Student: A tyrosine on one of the target's helices lies against the nanobody's framework and CDR2. What surrounds it? The target is a DUF3783 domain-containing protein from Lachnoclostridium.

Target sequence: MKKILLFQMDNPLKVKQAIATMRLRVESIPNEKFNITIDSLINGSKEEEAPYSGEIPQGSLLLMCGLNNTEIDQVLYRLRSQKITTTYKAVLTQTNQGWNALELYKEMEKERQEIEARKNN

Starting nanobody: QVQLVESGGGLVQAGGSLRLSCAASGSNFREGNMGWYRQAPGKERELVAAILRDGTANYADSVKGRFTISRDNAKNTVYLQMNSLKPEDTAVYYCNFEILQETRLLSGFVDYWGKGTPVTVSS

Computed backbone of the complex, before any changes:
């Protein structure tokens, strides 16, 4: 299923408007679901878990699920054209679909730091 | 490490033309999206043109019909042909390269930026 998941985005409506003609579902994930796996969030699991109430990672994250390269590139262009920024942008993979948002944030920050270290060497 | 080097900027009379180039070092040029941004003094940086992996070109309304973006994958270079230049096109022009990070996780996007090439359009 083609979806865009938003975590801690300041203006989700602006995202929806920027990509409205692409017929993609856009869902904002509330912080109390940060302990639910991405796979479960995408598939709409009806089993409830206790709401997450722990520490919340910093930054906004946009996750593109099931989009092809043309769609990914158009989303990225439209966000840039509308000056919509995020701390992290990611695509769903076989590996990260089994993570929850907390794990995803941690790995995205780890990758960002590794890239910044390479640029400074 | 990917580096971007812009060239082709300078001083030009209104109505004139310039061709900007941005040469990318490193591999994977074909796997990323390229863009040109500009920033005039006292203004926010704005997207001018983008050329995507599939060759699709997109333009800001202010430059449509006057500017053309293209890419040459054999030379790892993106170009911005700027025709019918106006004083309001005066800015520092920056090249951008955005690519999905090539790790075994393949989860995030990385931006690379050039240091910019100044363009001045005099009346």
């Amino acid at each position: 299923m083609k979806k865009i998941l938003l975590f801690q985005m300041d203006n989700p409506l602006k995202v929806k408007q920027a990509i409205a003609t692409m017929r993609l579902r856009v869902e904002s994930i509330p912080n109390e679901k940060f302990n639910i796996t991405i796979d479960s969030l995408i598939n709409g699991s009806k089993e409830e878990e206790a709401p997450y109430s722990g520490e919340i990672p910093q930054g906004s994250l946009l996750l593109m699920c099931g989009l092809n390269n043309t769609e990914i590139d158009q989303v990225l262009y439209r966000l840039r054209s509308q000056k919509i920024t995020t701390t992290y942008k990611a695509v769903l993979t076989q590996t990260n679909q089994g993570w929850n948002a907390l794990e995803l944030y941690k790995e995205m920050e780890k990758e960002r730091q590794e890239i910044e270290a390479r640029k400074n060497n | 490490q990917v580096q971007l080097v812009e060239s082709g900027g300078g001083l030009v009379q209104a109505g004139g033309s310039l061709r900007l180039s941005c040469a990318a070092s490193g591999s994977n040029f074909r796997e990323g999206n390229m863009g040109w941004y500009r920033q005039a003094p006292g203004k926010e940086r704005e997207l001018v043109a983008a050329i995507l992996r599939d060759g699709t070109a997109n333009y800001a309304d202010s430059v449509k019909g006057r500017f053309t973006i293209s890419r040459d994958n054999a030379k790892n270079t993106v170009y911005l042909q700027m025709n019918s230049l106006k004083p309001e096109d005066t800015a520092v022009y920056y090249c951008n390269f955005e690519i999905l990070q090539e790790t075994r996780l393949l989860s995030g996007f990385v931006d690379y930026w050039g240091k910019g090439t100044p363009v001045t359009v005099s009346s």

Tutor: Numbering each chain sequentially, that is target Y77, flanked by D73 and R80. The binder's CDR3 runs along the target strand carrying K89 and V91 and reaches the helix bearing E111 and I115. All structures and outcomes here are computed, not measured. Each mutant is built on the best design so far and compared with it.

Student: What do N58D and Y59F in CDR2 do?

Tutor: The mutant is predicted to bind far worse. Binder D58 still rests on target Y77 and adds a hydrogen bond to it, while position 59 only grazes that ring either way. The contacts don't explain the drop.

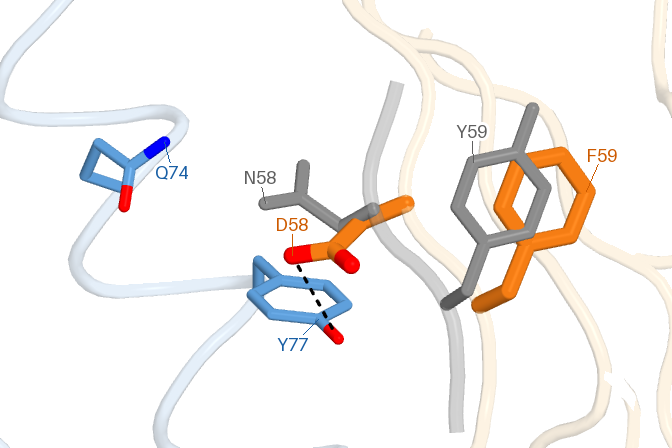
N58D and Y59F near target Q74 and Y77, with old side chains gray, new ones orange and target residues blue. Only one of the repeated predictions is pictured each time, with dashes for its possible hydrogen bonds; some don't hold up in repeat predictions, and the text doesn't count them.

Student: And N33K in CDR1 with N96D in CDR3?

Tutor: The calculation strongly disfavors them and finds no reliable binding pose. Binder N33 hydrogen-bonds to target D73, whereas binder N96 hardly reaches target R80. Both new charges look complementary, but lysine may be too long for the spot; neither substitution is isolated.

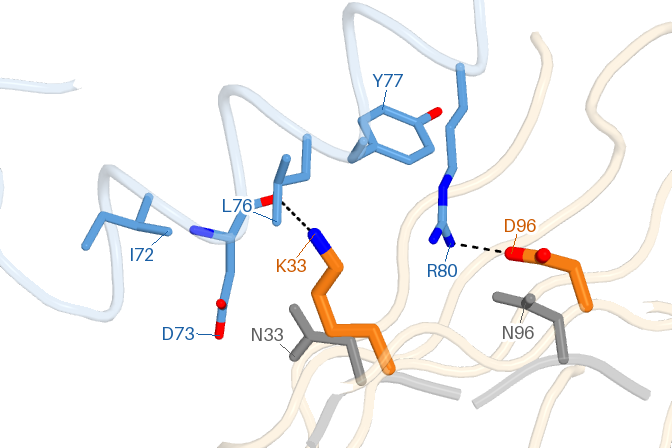
N33K and N96D with target D73, Y77 and R80.

Student: What about E98W in CDR3?

Tutor: Predicted binding is about the same. The glutamate touches target L76 and forms salt bridges with R80 and K89; tryptophan just lies against R80, and binder F109 loses its backbone bond to K89. Those bridges appear dispensable, though the substitution isn't kept.

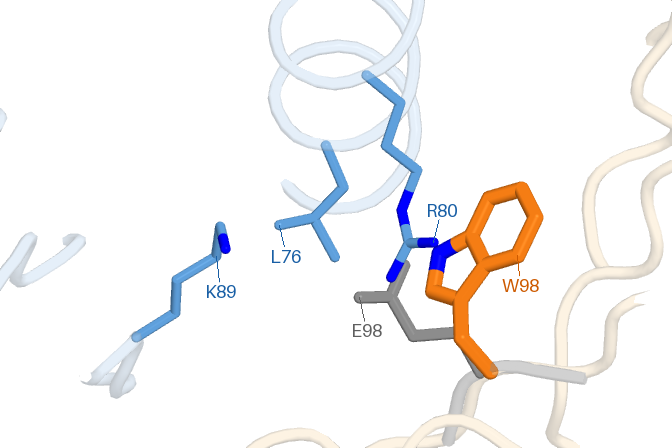
E98W with target L76, R80 and K89.

Student: Suppose we combine R53S and Y59I in CDR2 with F109D in CDR3.

Tutor: That is a far poorer predicted binder, with no dependable pose. Binder R53 normally pairs with target D73, and F109 nestles among target M64, I72, L76 and the strand. A charge in that greasy pocket is probably costly, but the lost salt bridge or Y59I could contribute.

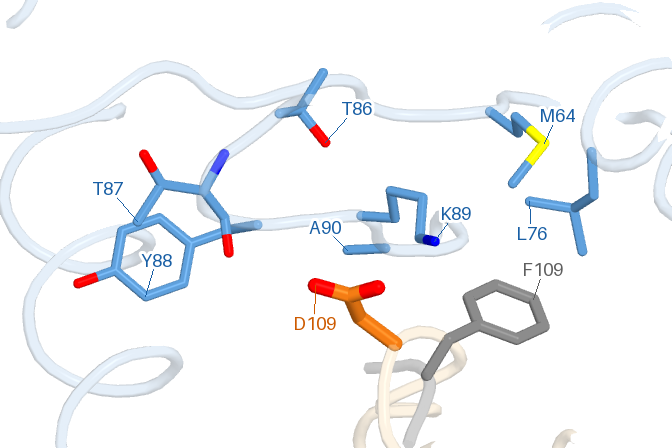
F109D, laid onto the earlier design's pose, with target M64, L76 and K89.

Student: How do R53T and N96L fare?

Tutor: They are expected to reduce affinity. Binder T53 hydrogen-bonds to target D73 but gives up arginine's salt bridge and its contact with N69. Binder L96 gains contact with target R80, while binder L47 slips off R80 and S81. Losing the charge pair is one plausible cause.

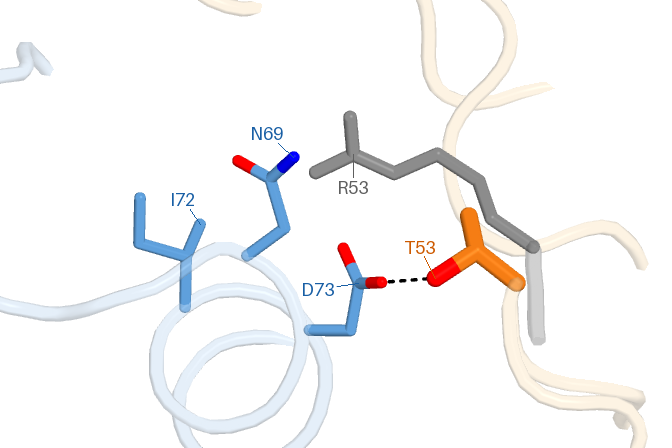
R53T with target N69, I72 and D73.

Student: And D54M in CDR2 with N96R?

Tutor: This pair is predicted to diminish binding. Binder position 54 scarcely meets target T70 before or after. Binder R96 brings positive charge close to target R80 and K89, and framework Y37 loses its hydrogen bond to R80, so repulsion may contribute.

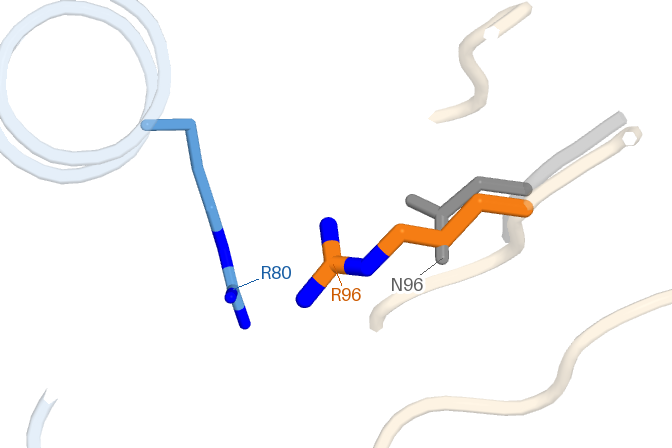
N96R beside target R80.

Student: What does N58F do alone?

Tutor: It is predicted to bind worse. Like asparagine, phenylalanine leans on target Y77. Binder N33 and L52 gain contact with that ring, and N33 loses its packing on target D73. Perhaps the bulk displaces its neighbors, but the contacts give no clear reason.

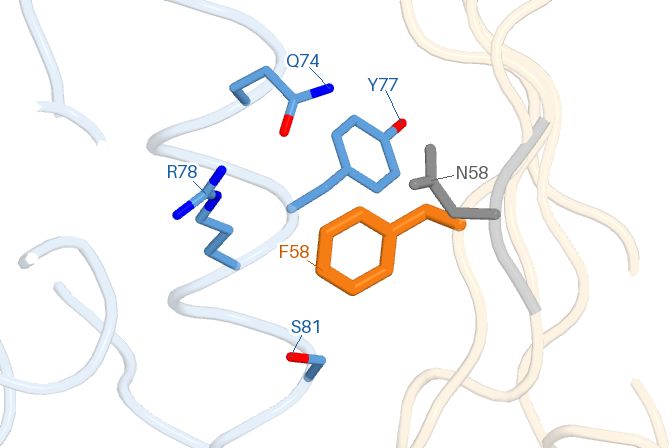
N58F with target Q74, Y77, R78 and S81.

Student: What about L105R, L106V and S107A in CDR3?

Tutor: The calculation favors them, and this becomes the best design so far. Binder R105 keeps leucine's contact with target W99 and adds a salt bridge to E107, despite K110 nearby. Binder V106 settles against target W99, E107, M108 and E111, where leucine made little contact, and its backbone bonds to target N96. Binder A107 gives up serine's hydrogen bond to target E111 but retains the backbone bond to V91. The loop seems better seated, though the credit can't be divided.

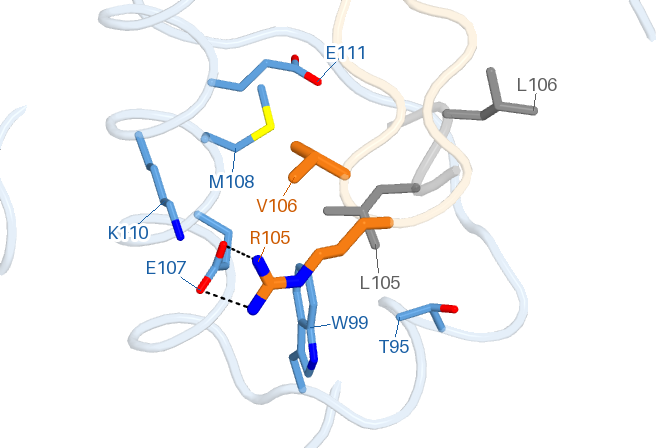
L106V and L105R, with the old binder laid onto the new pose, near target W99, E107, M108 and E111.

Student: With those carried forward, what does D111E in CDR3 do?

Tutor: Expected affinity hardly moves. Either acid forms a salt bridge with target R80 and a backbone hydrogen bond to K119, so the extra length seems tolerated. The binder keeps D111.

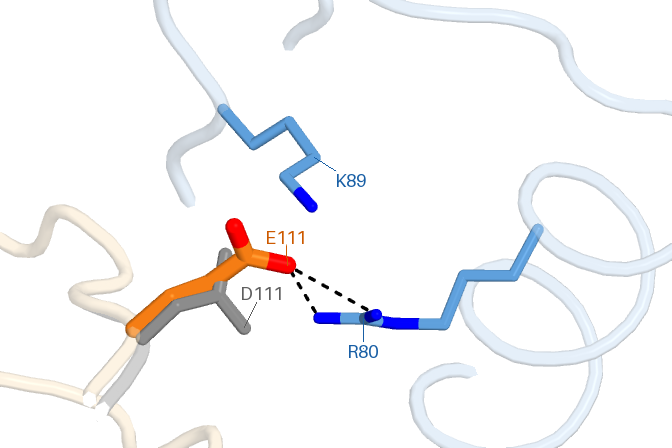
D111E with target R80 and K89.

Student: And A107P?

Tutor: It is an equally good predicted binder, or nearly so, and isn't adopted. Proline retains the backbone bond to target V91 and touches T93. Nearby contacts trade off: binder R104 loses its bond to target T93 but pairs with E114.

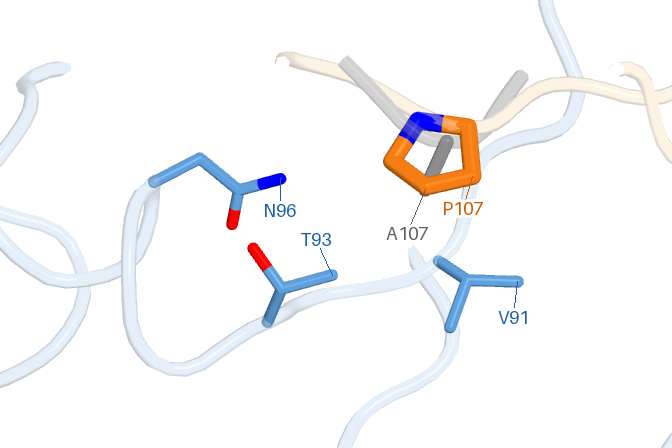
A107P with target V91, T93 and N96.

Student: What happens with N33D and A107E?

Tutor: Together they are predicted to diminish binding sharply. Binder D33 replaces a hydrogen bond to target D73 with a like charge, which probably repels. Binder E107 keeps the backbone bond but presses a long, charged side chain against target V91 and T93. Either could be responsible.

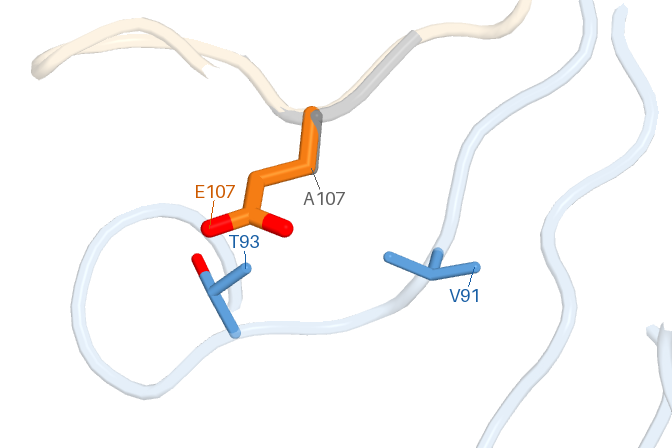
A107E with target V91 and T93.

Student: And A107V by itself?

Tutor: Valine makes it a poorer predicted binder. The backbone bond survives and the side chain meets target V91 and T93, but binder L100 loses contact with V91. A branched side chain may crowd a space that accommodates alanine or proline's compact ring.

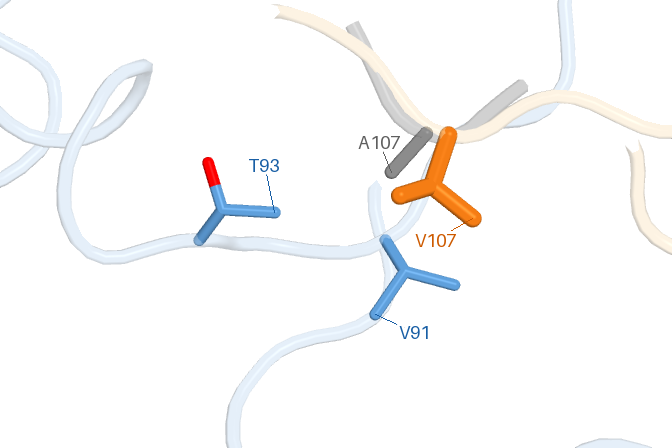
A107V with target V91 and T93.

Student: How about N33Y, L52Y and R53L across CDR1 and CDR2?

Tutor: They are expected to reduce affinity greatly. Binder Y33 trades the hydrogen bond to target D73 for contact with R80, and L53 cannot form arginine's salt bridge. Binder Y52 extends from target D73 to Y77, while L47 and A50 lose that ring. Stripping D73 of its polar partners may outweigh the new packing.

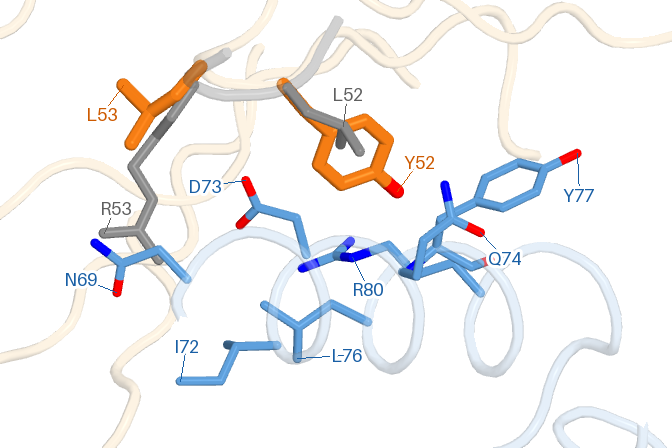
L52Y and R53L with target N69, D73 and Y77.

Student: What do Q101R and E102V in CDR3 do?

Tutor: They are predicted to boost binding, and both carry forward. Binder R101 stays against target I115 and turns glutamine's simple contact with E111 into a salt bridge, although target R118 is close. Position 102 has no lasting contact either way. The bridge is the likelier cause, but removing an acid from the loop could also help.

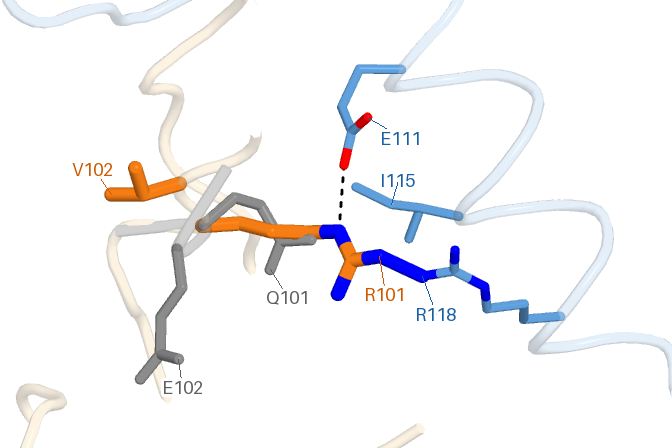
Q101R and E102V with target E111, I115 and R118.

Student: And E98Y, R104W and A107E together?

Tutor: That mutant is predicted to bind much worse. Binder Y98 touches target L76 and R80 without the salt bridges, and position 104 remains on the fringe. Binder E107 meets target T93 but loses the backbone bond to V91. Since E98W changed little, suspicion falls on A107E, without proof.

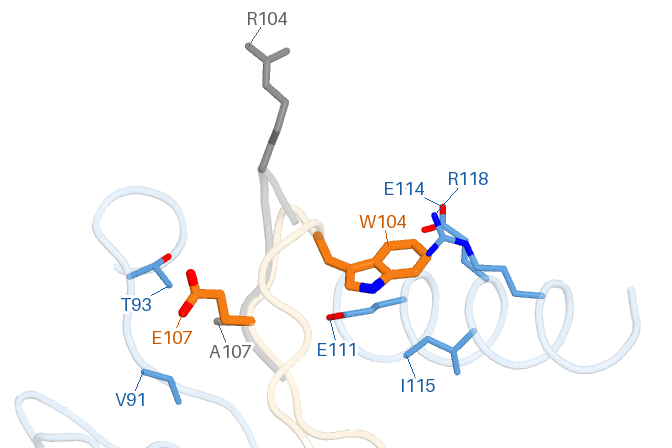
A107E and R104W with target V91, T93 and E111.

Student: What about G108L in CDR3?

Tutor: It is expected to enhance affinity and becomes the best design so far. Glycine only skims the target, whereas leucine fits against target Y88, M108, E111 and R112. This lone substitution probably fills an empty, partly hydrophobic hollow between strand and helix.

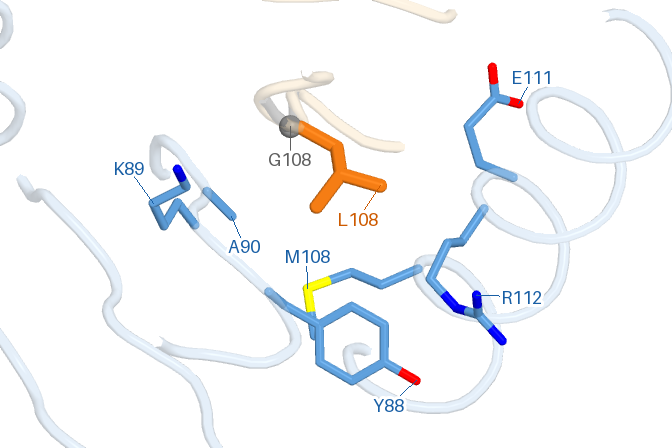
G108L with target Y88, M108, E111 and R112.

Student: And R105E, V106M and F109I?

Tutor: Predicted binding stays roughly level, so they aren't kept. Binder E105 loses the salt bridge and sits near target E107 and E111, but gains a backbone bond to T93 and contact with W99. Binder M106 additionally reaches target L104. Binder I109 holds target L76 and K89 but lets go of M64 and I72. Gains and losses may cancel.

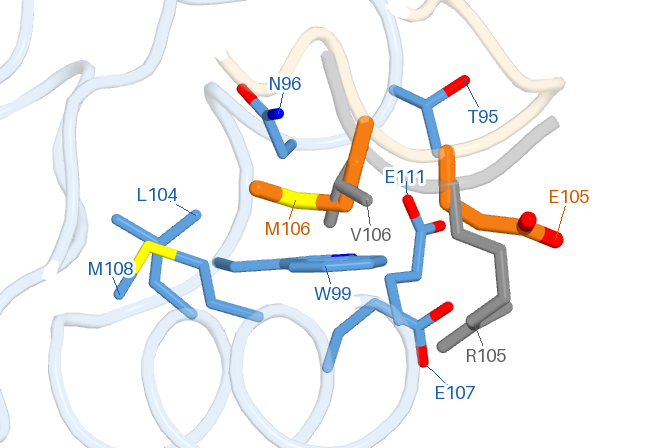
V106M and R105E with target W99, L104, E107 and E111.

Student: Which design is best overall?

Tutor: The one carrying Q101R, E102V, L105R, L106V, S107A and G108L, all in CDR3. It is a far better predicted binder than the start, with a confidently modelled interface.

Final nanobody: QVQLVESGGGLVQAGGSLRLSCAASGSNFREGNMGWYRQAPGKERELVAAILRDGTANYADSVKGRFTISRDNAKNTVYLQMNSLKPEDTAVYYCNFEILRVTRRVALFVDYWGKGTPVTVSS

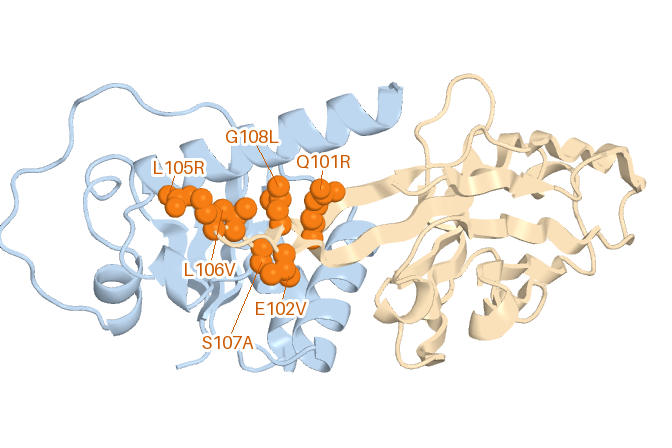
The final complex, with the target pale blue, the binder pale orange and side chains that differ from the start as orange spheres.

Student: So what does this target want from a binder?

Tutor: The predictions favor a CDR3 whose backbone pairs with target V91 and K89, through a compact residue at binder 107 and a hydrophobic one at 109. They favor leucine at binder 108 against target Y88 and M108, and a nonpolar side chain at 106. Arginine at binder 101 suits target E111; the case for arginine at 105, facing target E107, is less certain.

On the other side, they favor keeping binder N33 and R53 as polar partners for target D73, with L47, A50 and N58 around target Y77. Binder 98 and 111 tolerate some change. They disfavor valine at binder 107 and phenylalanine at 58. Judging only from combined substitutions, they also disfavor acids at binder 33, 58, 107 and 109, and arginine at binder 96 beside target R80 and K89.